The most distinctive residue of this site was an aspartate, set in a loop between a glutamine and a histidine, just past the end of a strand. The target was a cupin domain-containing protein from Actinomycetota, and the binder was a nanobody. All structures and outcomes here were computed, with no affinities measured.

Target: MTAVVRGRLRNPADAPVRGERVDQVLRVGDLLVEQILSAAPDHPVEFVQDHDEWVVVLGGAAVLDVDGERLELGPGDWVLLPSGAPHRLLDNDPGTSWLAVHLPRSSRGRAEPASSPTTSGRAKPA

Starting nanobody: QVQLQESGGGLVQAGDSLRLSCAASGRLSDRSYMGWFRQAPGKEREFVAGIFSSYDPTHYADFVKGRFTISRDNVKNTVYLQMNSLKPEDTAVYYCAAEEIRGGRIPLGELDYWGQGTQVTVSS

In silico complex, binder last:
């Protein structure tokens, strides 16, 4: 049995005064996990990528524009950024911490949240 | 070191079409992004269109509104911009840019490689 792979994310106090600090946390095959510590941007910054990216705010707050939709994100809020979709970082608190999961390149259809509603009429075992 | 060379700019009339080309010399990786930007006098440089080495997806700035088409030949490491229904507002220096993809995001304002630009002038 192999040893558990474990670690600790970087303290948000290590955020840079300008730009972003990006640390690769874990790579499992083609899946890449990064931590991002963001300084407040001087101007909106636009990004694209060739793969789906699931990203969550761990601390701080940020404002994204994704395909013209403004998203205000606080701790625990996540978004899936589709391959090829540009997104803009409009603003964020200094030291905002993100965890980004870069999914392997895929030809899948549209993503959706994992949960499925249970109908109220569903019978339960007696 | 990658060098980018634009061509195909010129003077045209409103409603005309123009095709820009940008060839990359040197070693551009198999996983890369190429795009077009433009800068009109007195304005900031702005994104026009981009394409990944996987050919799909492509993406365009909103002002394009279906008038421009980006395409790419990975064998030649060349990107093209077909510009139709040109307007005087499209007058600008058009820059080619490229980035090698290392698994993360691509910051559109800070691509690694830039060409010298080609002038497009659209008269009314």

Numbering is sequential along each chain, with no antibody scheme applied. The nanobody's CDR1 and CDR2 initially met the loop around that aspartate, Asp50, while CDR3 ran alongside the target's Glu46–Val48 strand. Each candidate was made from the best design so far, called the reference, and compared with it.

## Candidate 1: F52V+G104S+L108G

The binder's Phe52 (CDR2) rested on target Val48, Gln49 and Asp50. In CDR3, Gly104 grazed the surface around target His51, and Leu108 lay against Glu46 and Val48, with a backbone hydrogen bond to Glu46.

With these mutations, predicted engagement was severely impaired, and no reliable pose emerged. Shrinking two hydrophobic side chains probably uncovered Val48, though the three changes could not be separated.

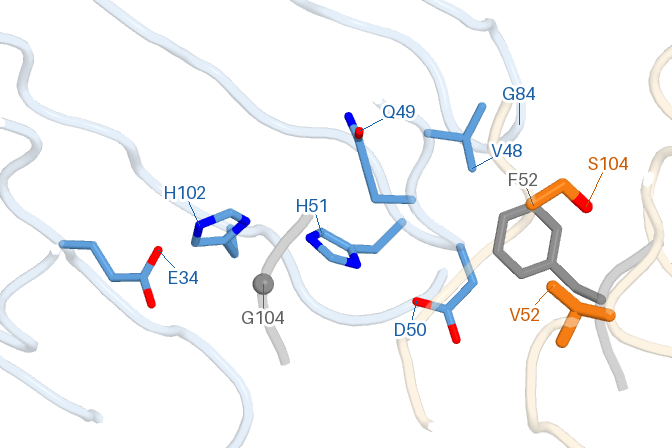
F52V and G104S overlaid on the earlier pose near target Val48, Asp50 and His51, with old side chains gray, new ones orange and target residues blue. Throughout, dashed lines are the polar contacts of just the one model drawn; the text counts only contacts that most of the models share.

## Candidate 2: I106V

Ile106, in the binder's CDR3, touched target Val48 and formed a backbone hydrogen bond with it.

Next to the reference, this variant was predicted to bind about equally well, and it was not kept. Valine retained both interactions, while a few contacts shifted elsewhere. The extra carbon of isoleucine apparently mattered little to this backbone pairing.

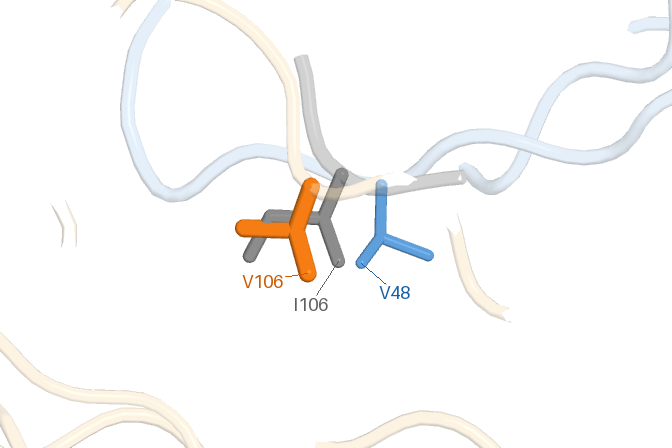
I106V beside target Val48.

## Candidate 3: G103V+L108D

The binder's Gly103 (CDR3) brushed target Leu32, His51 and His102, while Leu108 sat on Glu46 and Val48.

The variant looked like a far worse binder in the prediction and could not be placed with confidence. Aspartate would put a negative charge beside Glu46 and take hydrophobic cover from Val48. A branched valine might also have strained the loop.

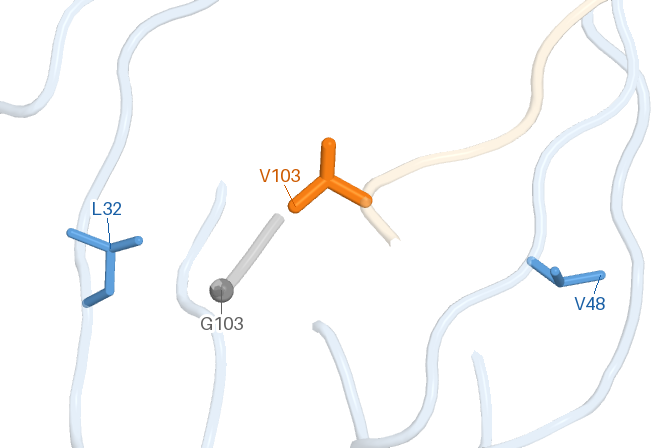
G103V overlaid on the earlier pose, with target Leu32 and Val48.

## Candidate 4: R31I+P57V

The binder's Arg31 (CDR1) formed a salt bridge with target Asp50 and a hydrogen bond with His51, and lay against the target's like-charged Arg105. Pro57 (CDR2) touched target Gly84.

This pair was expected to impair engagement greatly, and the pose became uncertain. Losing the salt bridge was the likelier cause, since isoleucine cannot pair with a carboxylate.

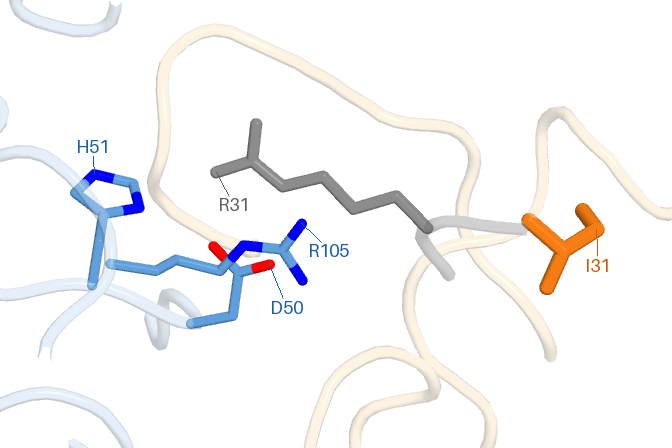
R31I overlaid on the earlier pose, with target Asp50, His51 and Arg105.

## Candidate 5: G103N+P107I

In the binder's CDR3, Gly103 made only glancing contacts, and Pro107 leaned on target Phe47.

The variant was predicted to bind better than the reference and replaced it. Ile107 reached both Val45 and Phe47, whereas Asn103 just skimmed Gln24, Glu34 and His102. Fuller coverage of the hydrophobic strand plausibly helped, although neither mutation was tested alone.

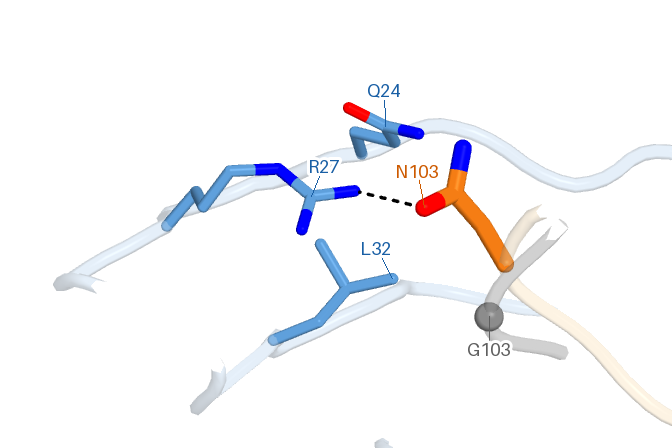
G103N with target Gln24, Arg27 and Leu32.

## Candidate 6: F52H+S54Q

In CDR2, the binder's Phe52 covered target Val48, Gln49 and Asp50, while Ser54 had no lasting contact.

This looked like a much weaker binder computationally, with no dependable pose. Histidine is smaller and more polar than phenylalanine and may have covered Val48 poorly, but the glutamine could also have contributed.

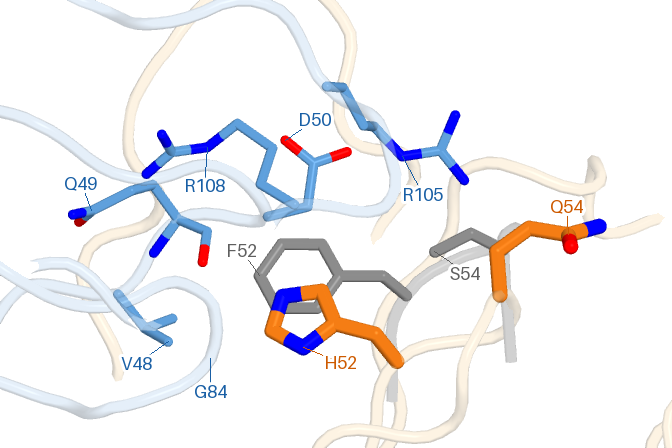
F52H and S54Q with target residues including Val48, Gln49, Asp50 and Arg105.

## Candidate 7: G104E+I106V

The binder's Gly104 lightly touched target Gln49 and His51, and Ile106 paired with the backbone of Val48.

With both mutations, predicted engagement was enhanced, and the variant became the reference. Glu104 settled against Leu32, His51 and His102, while Val106 kept the isoleucine's interactions. Because I106V alone had been neutral earlier, the gain probably came from glutamate filling space that glycine left empty.

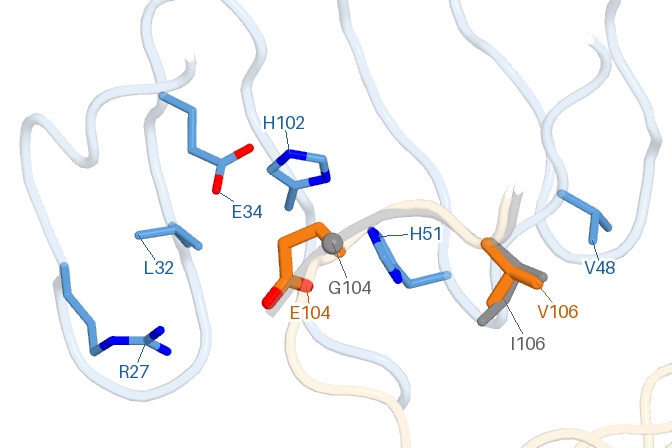
G104E and I106V with target residues including Leu32, Val48, His51 and His102.

## Candidate 8: R31V+Y55G

The binder's Arg31 still engaged target Asp50, His51 and Arg105. Tyr55 (CDR2) lay against that same arginine and hydrogen-bonded to the backbone of target Arg105 and Ser106.

Next to the reference, the variant was predicted to bind worse. Neither new residue held a steady contact, and a new one between binder Pro57 and Asp50 evidently did not compensate for the lost polar interactions.

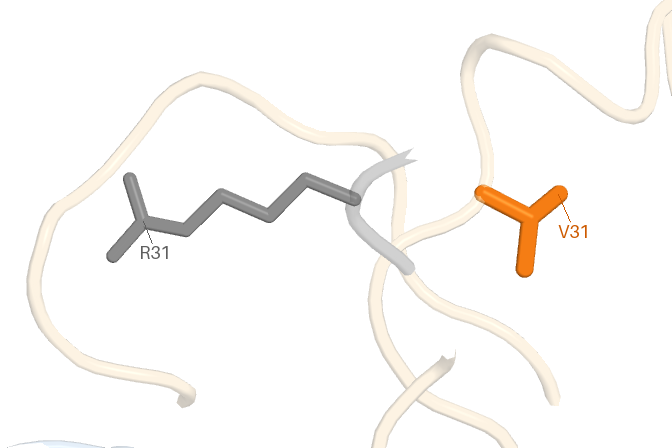
R31V with the old binder overlaid on the new pose, and no target residue near enough to draw.

## Candidate 9: P57V+E99A+I101V

The binder's Pro57 grazed target Asp50, Ser83 and Gly84. In CDR3, Glu99 had no steady contact and Ile101 only brushed Asp50.

The variant looked like a better binder in the model, so all three mutations were carried forward. Val57 pressed against Asp50, while Ala99 and Val101 made no lasting contact. Elsewhere, binder Asn103 gained Val22, Tyr33 left Val48 and Glu104 left His51. Closer packing or one less negative charge near an acidic site may have helped. Valine's acceptance here also pointed to R31I as the trouble in candidate 4.

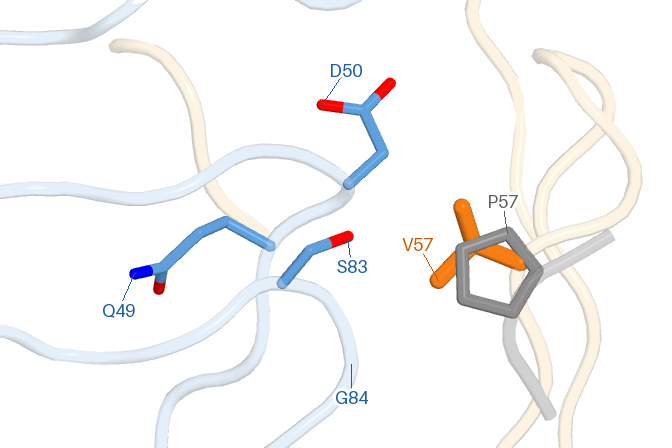
P57V with target Gln49, Asp50, Ser83 and Gly84.

## Candidate 10: S54R

By this point, the binder's Ser54 was hydrogen-bonded to target Asp50.

Taking on arginine enhanced the predicted engagement, making this the new reference. Arg54 lay against Asp50 and formed a salt bridge with it, joining Arg31. That charge pairing likely outweighed the packing lost between binder His59 and Pro86, and between binder Val106 and Val48.

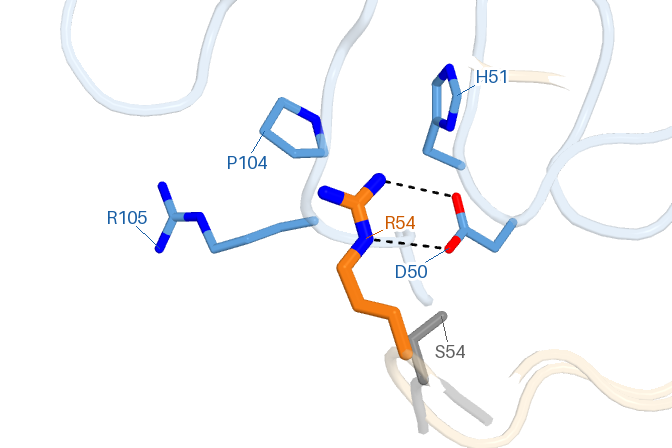
S54R with target Asp50, His51, Pro104 and Arg105.

## Candidate 11: V57T+N103D

The binder's Val57 touched target Asp50, and Asn103 touched Val22.

The variant was predicted to bind about as well as the reference, which stayed. Both contacts survived. Thr57 added a hydrogen bond to the Asp50 backbone, while Asp103 brought a negative charge near target Glu34. The effects may have cancelled, or both may have been small.

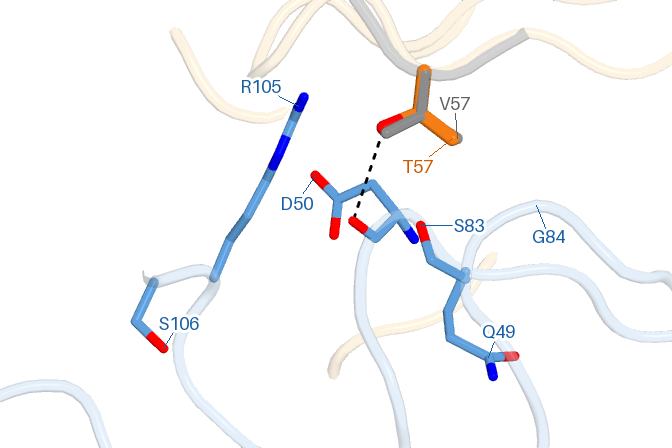
V57T with target residues including Gln49, Asp50, Ser83 and Gly84.

## Candidate 12: T58S

Thr58, in the binder's CDR2, had only a faint contact with target Gly84.

The computed result looked neither better nor worse, and the mutation was dropped. Serine made no steady contact, suggesting that this peripheral position contributed little.

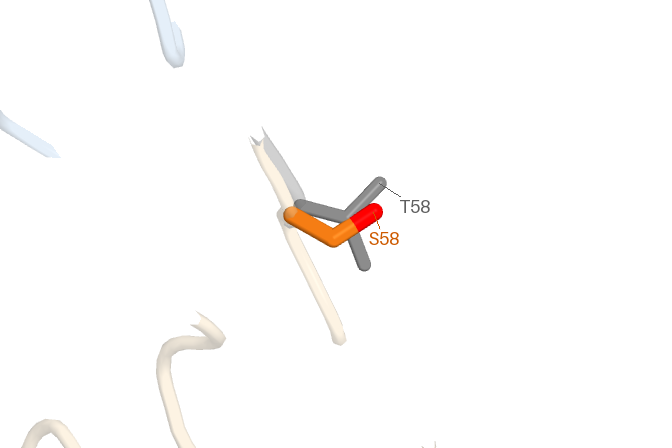
T58S, with no target residue within drawing range.

## Candidate 13: I107Y

The binder's Ile107 rested on target Val45 and Phe47.

With tyrosine there, predicted engagement was impaired. The ring touched the same two residues, and binder Arg105 even gained a salt bridge with target Glu53, so the contacts did not explain the loss. A flat, bulky ring may simply have fitted less well.

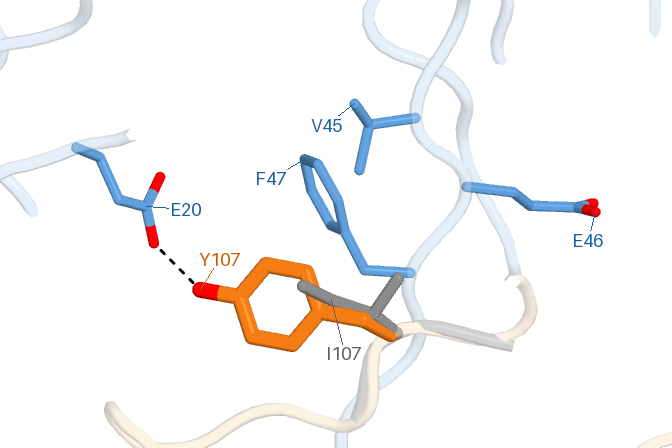
I107Y with target Glu20, Val45, Glu46 and Phe47.

## Candidate 14: Y55I+N103M

The binder's Tyr55 now only skimmed target Asp50 and Arg105, while Asn103 sat against Val22.

Next to the reference, this variant was predicted to bind far worse. Ile55 had no steady contact and Met103 still touched Val22, while binder Arg31 and Val106 regained contacts with His51 and Val48, respectively. Nothing in these changes accounted for so large a drop.

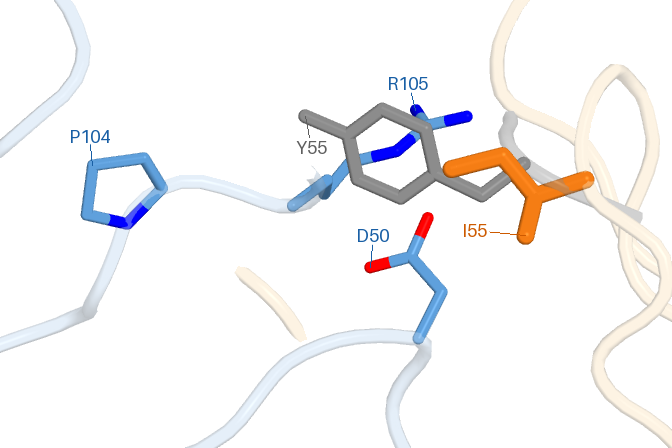
Y55I with target Asp50, Pro104 and Arg105.

## Candidate 15: F52P+R105Y+I107L

The binder's Phe52 covered target Val48, Gln49 and Asp50. Its Arg105 (CDR3) formed a salt bridge with Glu20 and lay on Phe47, and Ile107 touched Val45 and Phe47.

The variant looked like a far poorer binder in the prediction, which found no trustworthy pose. Losing an aromatic contact and a salt bridge together was probably too much, and proline may have distorted CDR2.

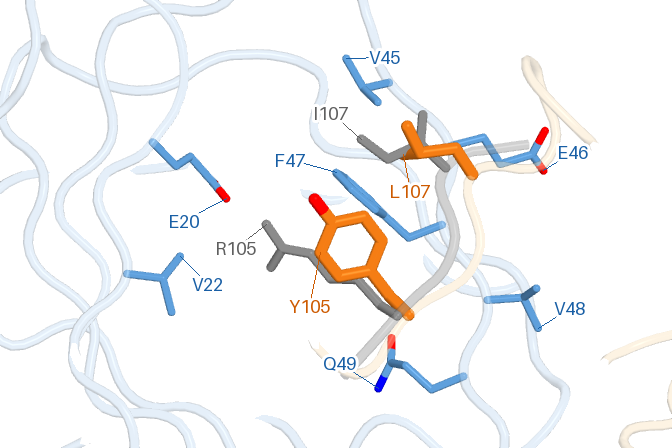
R105Y and I107L with target residues including Glu20, Val45, Phe47 and Val48.

## What the target wanted

Candidate 10 was the best overall, with a confidently modelled interface and far better predicted binding than the start. It carried S54R+P57V+E99A+I101V+G103N+G104E+I106V+P107I.

Final nanobody: QVQLQESGGGLVQAGDSLRLSCAASGRLSDRSYMGWFRQAPGKEREFVAGIFSRYDVTHYADFVKGRFTISRDNVKNTVYLQMNSLKPEDTAVYYCAAAEVRNERVILGELDYWGQGTQVTVSS

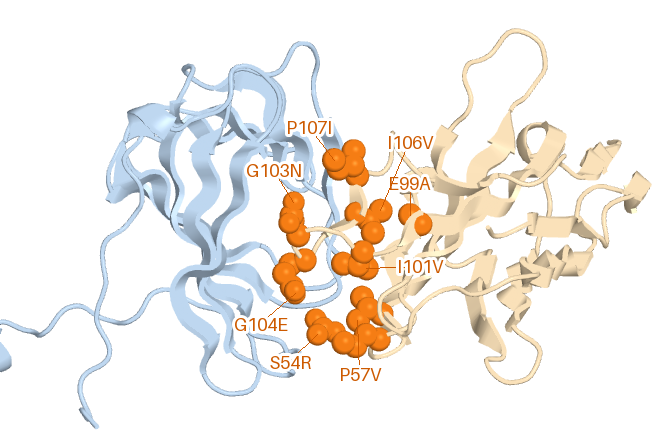
The final complex, with the target pale blue, the binder pale orange and side chains that differ from the start as orange spheres.

The predictions favored positive charge facing the target's acids: binder Arg31 and Arg54 at Asp50, and binder Arg105 at Glu20. Along the strand, they favored backbone pairing through binder positions 106 (valine or isoleucine) and 108, with Phe52 and Leu108 covering target Val48 and Ile107 covering Val45 and Phe47. A glutamate at binder position 104 suited the surface at target Leu32 and His102, while small side chains were accommodated at 57 and small polar ones at 103.

They disfavored tyrosine at binder position 107 and every variant that replaced Arg31, Phe52, Tyr55, Arg105 or Leu108. Those five were only ever changed alongside other mutations, so their individual importance remained an inference.